# Reshaping a nanobody against a PqqD family protein

A helix-borne phenylalanine, lying near the edge of a β-strand, marked the site that this nanobody covered on a PqqD family protein from an Elusimicrobiota bacterium. All structures and binding changes here came from computation, not experiment.

Target sequence, possibly a single domain: MIYNQGMGYKPKKGLAHREIDGSVYIVDAAGSRLHRLNGTGSFIWKNLASGKTPGSIAAALRKEFEVSGEEASADTEDFIRELEKAGLVEEK

Starting nanobody: EVKLVESGGGLVQPGGSLRLSCAASGSISYFYKMGWYRQTPGKQRDLVADIAKSLMTSYGDSVKGRFTISRDNTKNTVYLQMNSLKPEDTAVYYCYGVDDDDDKYWGQGTQVTVSS

Folding the sequences together gives this model.
């Protein structure tokens, strides 16, 4: 429900990011800092970057990491909120 | 009210290592993000590193590759491993936590001195 107030979320324009050994690293030049995501965070990030909705991401997370649907939904929602608070995503 | 207590500071030679600890008096899950700032006299506090509940880590440019932040929820403690220390790392290091209302909570600070 909360995700439907906008068109969803996407990585903030202009961030450099790359994957090294399964972990996504994000260079935030404006903030002069480097962010490192863990395995589940990297999975969520890559799916956001490909334009997937939070619901679709949660479904994929459940399957990829063999977690419950409730855990997958909560983890996805919480992580997107963390990304928003860190200034790494924007509403589409 | 959760309180934050730093330890592990001290005097170390250039190239050396130190490990800082920040123990919370309650659950560190109270904070969505915890980490370290440092301050030299006459300057504003600078971000060193922080770690979120998701285990996303963030590092300031001056310490990336040399410092590693981690958390242990069972001990309610956040750690900062500082390697390859340089004289410019000399500062008071403050543990901090940020709650869901974006209010910051600070420890008392621990002195780190890197000098021959």
């Amino acid at each position: 429900m909360i995700y439907n107030q906008g068109m969803g979320y996407k990585p903030k324009k202009g961030l450099a990011h790359r994957e090294i050994d399964g972990s996504v690293y994000i260079v935030d030049a404006a903030g002069s800092r480097l962010h490192r995501l863990n395995g589940t965070g990297s999975f969520i990030w890559k799916n956001l970057a490909s334009g997937k909705t939070p619901g679709s991401i949660a479904a994929a997370l459940r399957k990829e990491f063999e977690v419950s649907g409730e855990e997958a939904s909560a983890d996805t929602e919480d992580f997107i909120r963390e990304l928003e608070k860190a200034g790494l995503v924007e509403e589409k | 009210e959760v309180k934050l207590v730093e330890s592990g500071g001290g005097l170390v030679q250039p190239g050396g290592s130190l490990r800082l600890s920040c123990a919370a008096s309650g659950s560190i899950s109270y904070f969505y993000k915890m980490g370290w700032y440092r301050q030299t006299p006459g300057k504003q506090r600078d971000l060193v590193a922080d770690i979120a509940k998701s285990l996303m880590t963030s590092y300031g440019d001056s310490v990336k590759g040399r410092f590693t932040i981690s958390r242990d929820n069972t001990k309610n403690t956040v750690y900062l491993q500082m390697n390859s220390l340089k004289p410019e790392d000399t500062a008071v290091y403050y543990c901090y936590g940020v709650d869901d209302d974006d209010d910051k909570y600070w420890g008392q600070g621990t002195q780190v001195t890197v000098s021959s």

Numbering is sequential along each chain, not by an antibody scheme. In the starting model, the nanobody's CDR2 paired backbone to backbone with the target strand at L34 and R36, and reached the helix at target F79, that phenylalanine, and E82. Binder Y32 in CDR1 and D102 in CDR3 met target K85.

Each variant was built on the running best and compared with it. All mutations were in the binder, and they were carried forward only when predicted binding improved.

## 1. K53E+S54V+L55H

K53E+S54V+L55H was predicted to bind much more weakly. Binder S54 had hydrogen-bonded to target N38 and E82 and touched F79. Valine lacks its hydroxyl, and E53 added negative charge near an acidic helix. Either could have hurt, but the variant could not be placed reliably on the target.

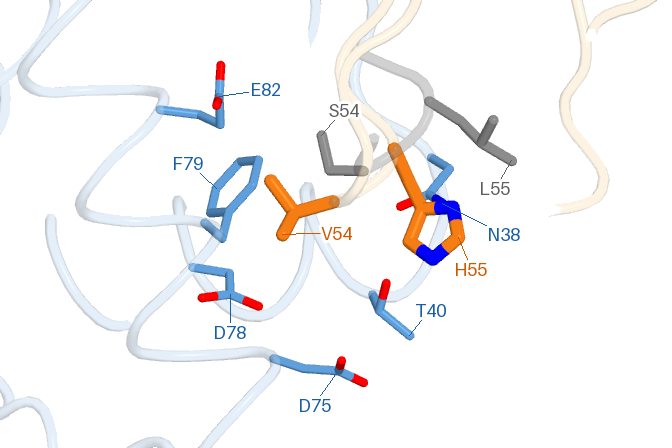
S54V and L55H near target N38, F79 and E82, with old side chains gray, new ones orange and target residues blue. In every panel, a dashed line is a polar contact in that particular model; the discussion ignores those that don't recur across predictions.

## 2. A52P+S58A+Y59N

With A52P+S58A+Y59N, predicted binding was far weaker. Alanine could not make the hydrogen bond from binder S58 to target H35, and proline may have distorted CDR2. The binding mode was too uncertain to test either idea.

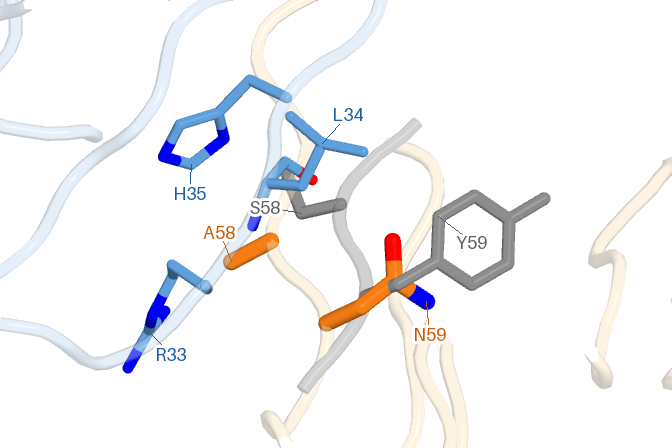
S58A and Y59N, overlaid on the earlier pose, beside target R33, L34 and H35.

## 3. S54V+L55Y+S58N

S54V+L55Y+S58N was also predicted to bind much more weakly. It replaced serines that had hydrogen-bonded to the target's helix and strand, and enlarged binder L55, which had only grazed target R36 and N38. No dependable complex emerged, so the starting design remained the running best.

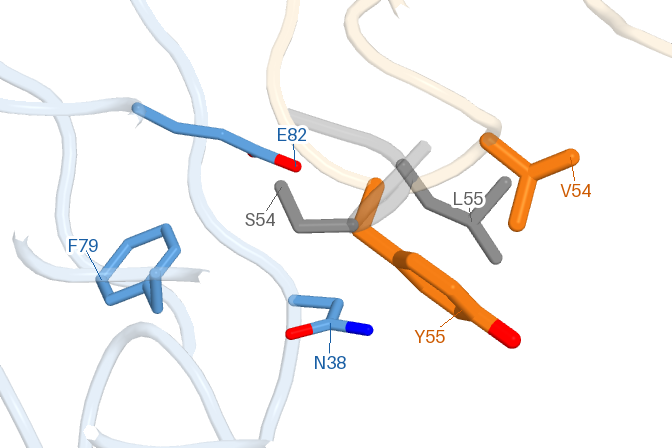
L55Y and S54V, overlaid on the earlier pose, near target N38, F79 and E82.

## 4. T57E+S58T

T57E+S58T was predicted to bind more tightly and became the running best. Binder E57 kept the backbone bond to target R36 and added a salt bridge and side-chain contact with it. Binder T58 still hydrogen-bonded to target H35 and now touched R33 too. Matching charge and an extra methyl group plausibly both helped, and threonine suits a strand.

Elsewhere, binder K33 gained a salt bridge to target E82 and binder Y32 a hydrogen bond to target K85, while binder S54 lost some helix contact.

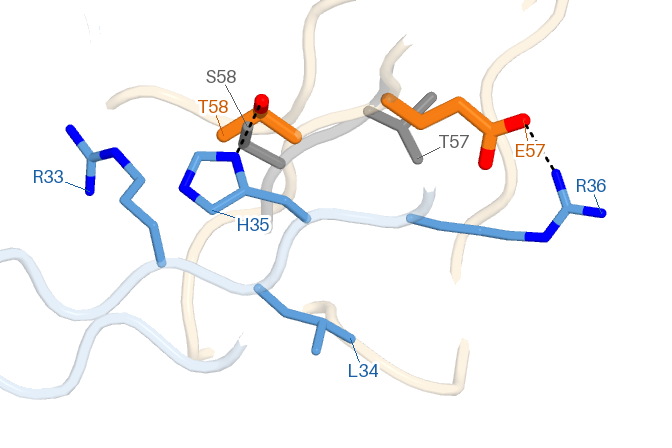
T57E and S58T along target R33, L34, H35 and R36.

## 5. Y32H+T58D

Y32H+T58D was predicted to bind far more weakly. Binder H32 hydrogen-bonded to target E82 instead of K85. Binder D58 still bonded to target H35 but no longer touched R33. Aspartate's poor fit in strands may have mattered, since these modest contact changes hardly explained so large a drop.

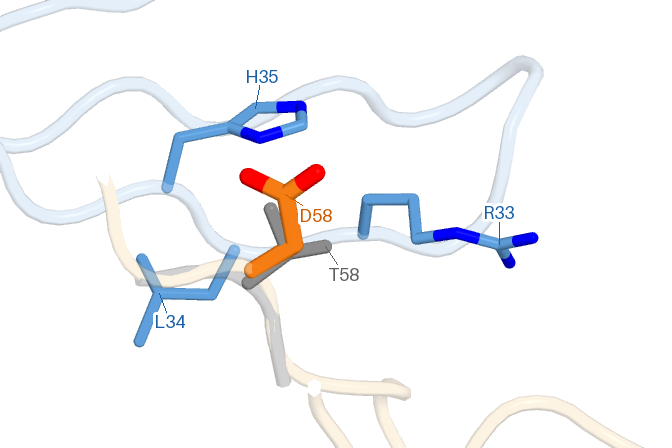
T58D beside target R33, L34 and H35.

## 6. Y32L+L55F+Y59L

For Y32L+L55F+Y59L, the prediction was much weaker binding. Leucine could not reproduce binder Y32's hydrogen bond to target K85. Binder L55, by now resting against target T40 and F79, gave way to a rigid ring. The modelled placement was unreliable, leaving the cause open.

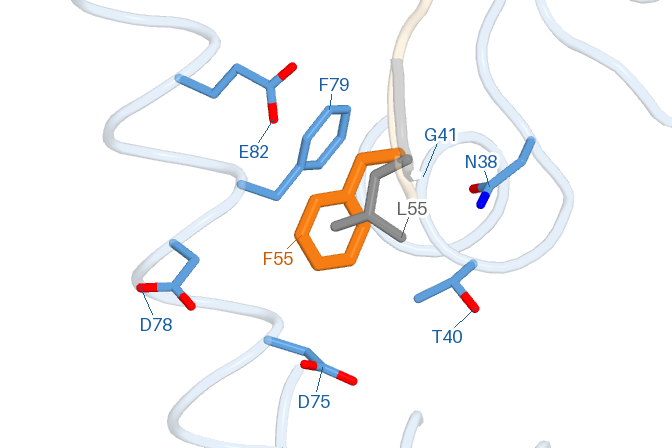
L55F near target N38, T40, D75 and F79.

## 7. Y32H+K53S+T58D

Y32H+K53S+T58D was predicted to bind more weakly. As in variant 5, binder H32 switched to target E82 and binder D58 lost target R33. The added K53S removed a salt bridge to target D78, while binder M56 gained contact with target L88. The decline was milder than in variant 5, suggesting that this bridge was dispensable.

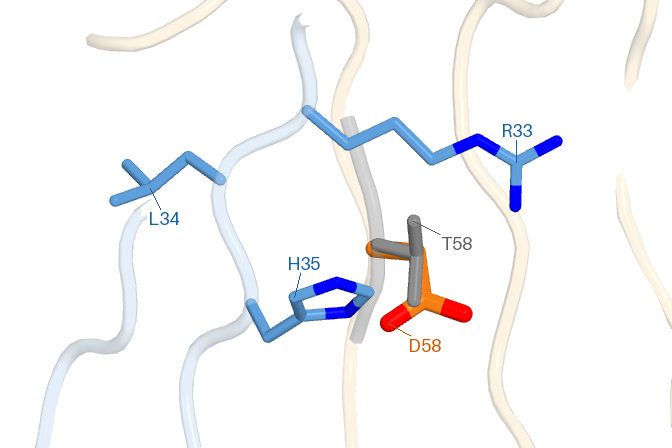
T58D with target R33, L34 and H35.

## 8. L55F+Y59M

L55F+Y59M was predicted to bind much more weakly. Both binder positions kept their backbone bonds, to target N38 and L34 respectively. Binder F55 also retained target T40 and F79 and reached D75. The contacts did not explain the loss, and touching more of the target was evidently not enough.

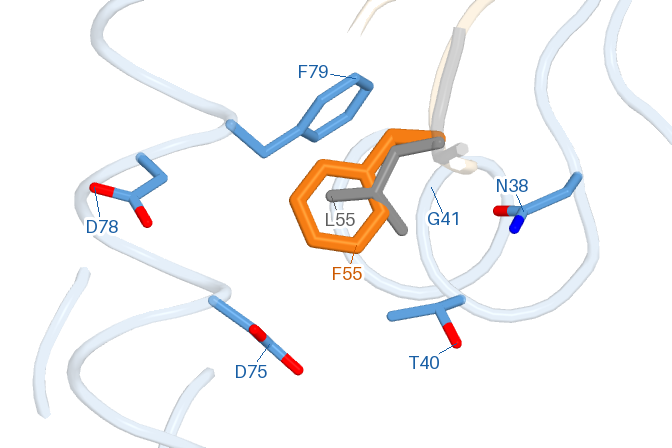
L55F among target N38, T40, D75 and F79.

## 9. Y32E+K53E+S54N

Predicted binding was weaker with Y32E+K53E+S54N. Binder E32 formed a salt bridge with target K85 but sat close to the acidic E82. Binder E53 replaced an attraction to target D78 with likely repulsion from D78 and E82, and binder K33 lost its bridge to E82. Binder N54 kept the backbone bond to target N38, so charge mismatch seemed the likelier cause.

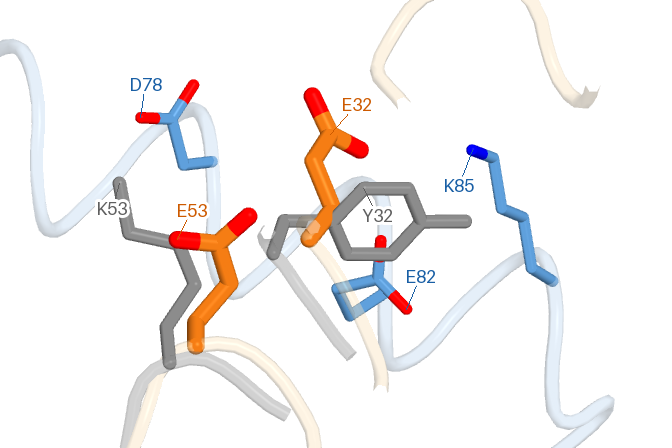
Y32E and K53E near target D78, E82 and K85.

## 10. L55W+Y59F+D102L

L55W+Y59F+D102L was predicted to bind more weakly. Binder W55 traded target T40 for D75 and D78, while binder F59 preserved the backbone bond to target L34. D102L removed a salt bridge to target K85, and binder Y32's hydrogen bond to that lysine vanished too. Leaving K85 without these partners may have been costly.

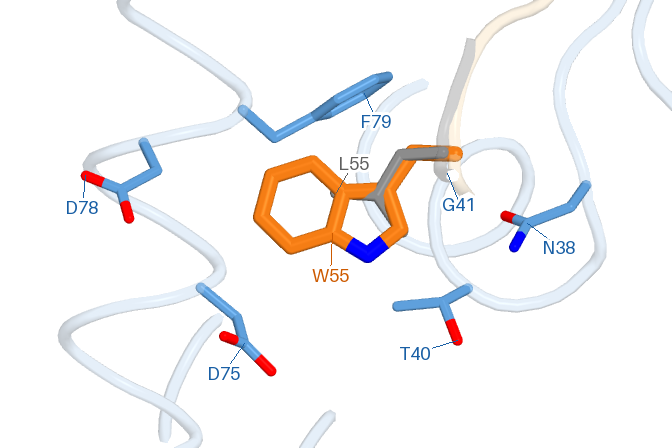
L55W near target T40, D75, D78 and F79.

## 11. L55I+T58V+Y59R

L55I+T58V+Y59R was predicted to bind far more weakly. The nanobody shifted, with its I55 now against target H35, L37 and the helix. The backbone bond to target L34 passed from binder position 59 to V58, which had no hydroxyl for target H35. Binder R59 landed beside target R33, positive against positive. The strand pairing appeared to have slipped out of register.

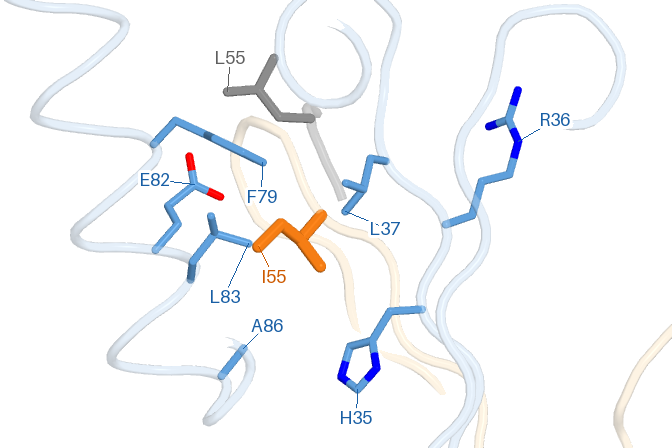
L55I, with the old binder overlaid on the new pose, near target H35, L37, F79, E82 and L83.

## 12. A52L+L55M+Y59F

A52L+L55M+Y59F was predicted to bind more tightly, making it the running best. Binder L52 reached target F79, whereas alanine had touched only E82. Binder M55 kept leucine's contacts and added target G41 and D75, and binder F59 held the backbone bond to target L34. Fuller nonpolar packing around F79 may have outweighed the loss of binder Y32's bond to target K85, though no mutation was tested alone.

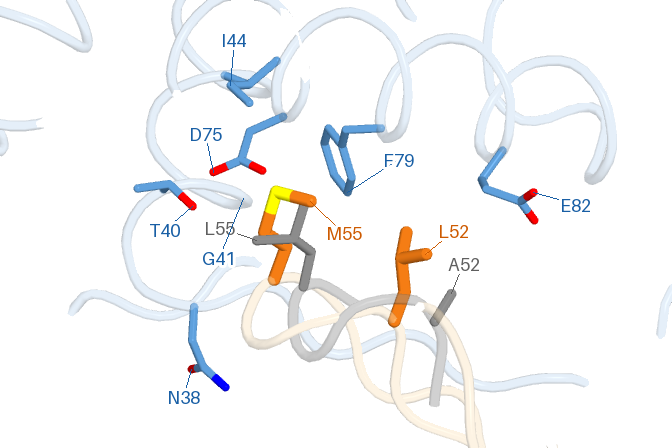
L55M and A52L around target T40, G41, D75, F79 and E82.

## 13. Y32D+K53P+S54I

With Y32D+K53P+S54I, the nanobody was predicted to bind much more weakly. In the running best, binder Y32 hydrogen-bonded to target E82, and binder K53 formed salt bridges with target D75 and D78. Neither replacement kept a consistent contact. Binder I54 gained target N38 and D75, but binder K33 lost target E82 and binder L52 lost target F79, suggesting a loosened hold on the helix.

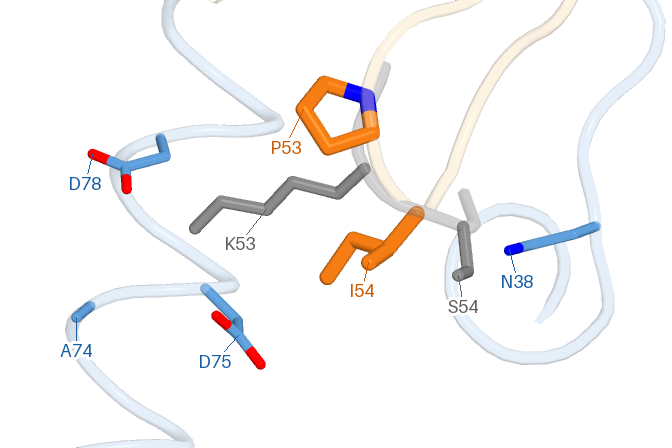
S54I and K53P near target N38, D75 and D78.

## 14. K33D+T58I+F59G

K33D+T58I+F59G gave much weaker predicted binding. It reversed the binder charge paired with target E82, removed the hydroxyl bonded to target H35, and put flexible glycine in the segment paired with target L34. Any of these could have contributed, as the variant's position on the target was unresolved.

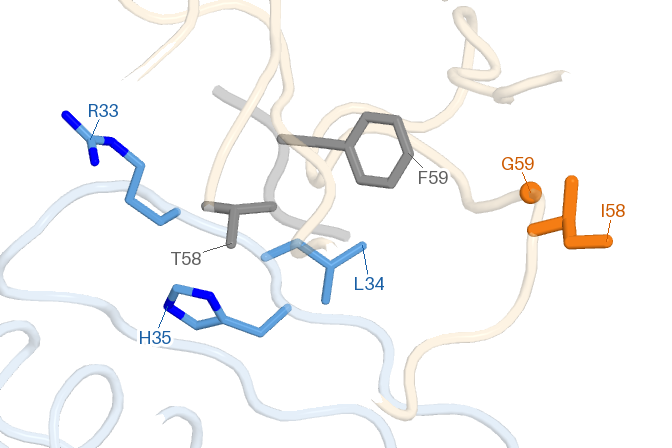
T58I and F59G, overlaid on the earlier pose, beside target R33, L34 and H35.

## 15. M55S+M56L+F59E

M55S+M56L+F59E was predicted to bind far more weakly. Binder M56 had nestled among target H35, L37, F79 and L83, but leucine retained only L37. Binder S55 gave up nearly all of methionine's contacts. Although binder E59 kept the backbone bond to target L34, the thinner packing between strand and helix probably counted for more.

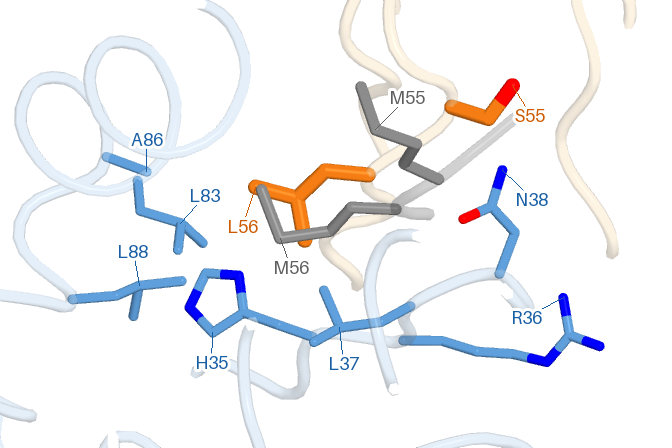
M56L and M55S near target H35, L37, N38 and L83.

## 16. L52T+K53R+F59Y

L52T+K53R+F59Y was predicted to bind more tightly and became the running best. Binder T52 gave up target F79 but hydrogen-bonded to E82, while binder S54 regained F79 and a backbone bond to E82. Binder Y59 kept the pairing with target L34.

Binder R53 lost lysine's salt bridges and only brushed target E82. Binder K33's bridge and M55's backbone bond to target N38 also disappeared. Hydrogen bonding around E82 may have compensated, but the credit could not be divided.

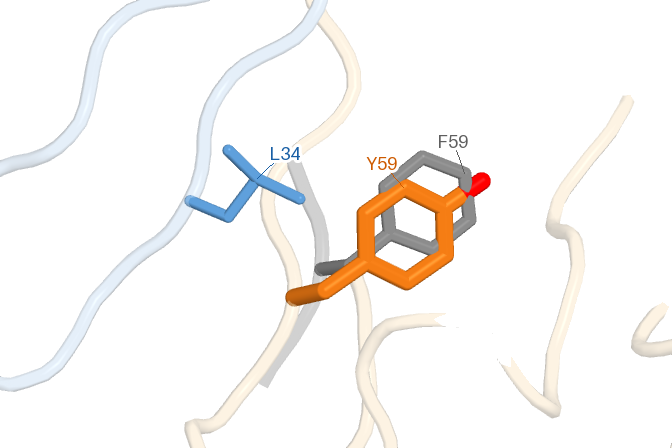
F59Y beside target L34.

## What this target wants from a binder

Variant 16 was the best overall. It carried A52T+K53R+L55M+T57E+S58T relative to the start and was predicted to bind much more tightly than that design, with a confidently modelled interface.

Final nanobody: EVKLVESGGGLVQPGGSLRLSCAASGSISYFYKMGWYRQTPGKQRDLVADITRSMMETYGDSVKGRFTISRDNTKNTVYLQMNSLKPEDTAVYYCYGVDDDDDKYWGQGTQVTVSS

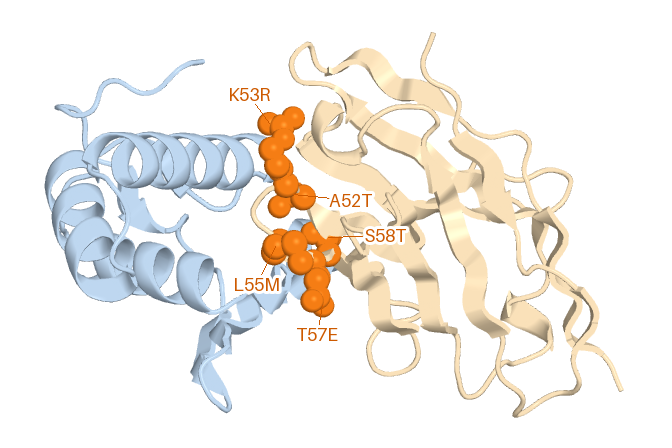
The final complex, with the target pale blue, the binder pale orange and side chains that differ from the start as orange spheres.

The predictions favored a CDR2 that extends the target's strand, with binder positions 57 and 59 bonding to the backbone of target R36 and L34. They favored glutamate at 57 for target R36, threonine at 58 for target H35 and R33, and tyrosine or phenylalanine at 59.

Toward the helix, they favored small hydroxyl side chains at binder 52 and 54 for target E82, although leucine at 52 also featured in a gain. Flexible methionines suited binder 55, near target N38, and 56, against target L37 and F79. Binder Y32 and D102 partnered target K85.

The predictions disfavored acidic residues at binder 32, 33 or 53, near the helix's own acids, as well as rings at 55, arginine at 59, proline in CDR2 and replacing S54. Since mutations always came in groups, these preferences remain inferences.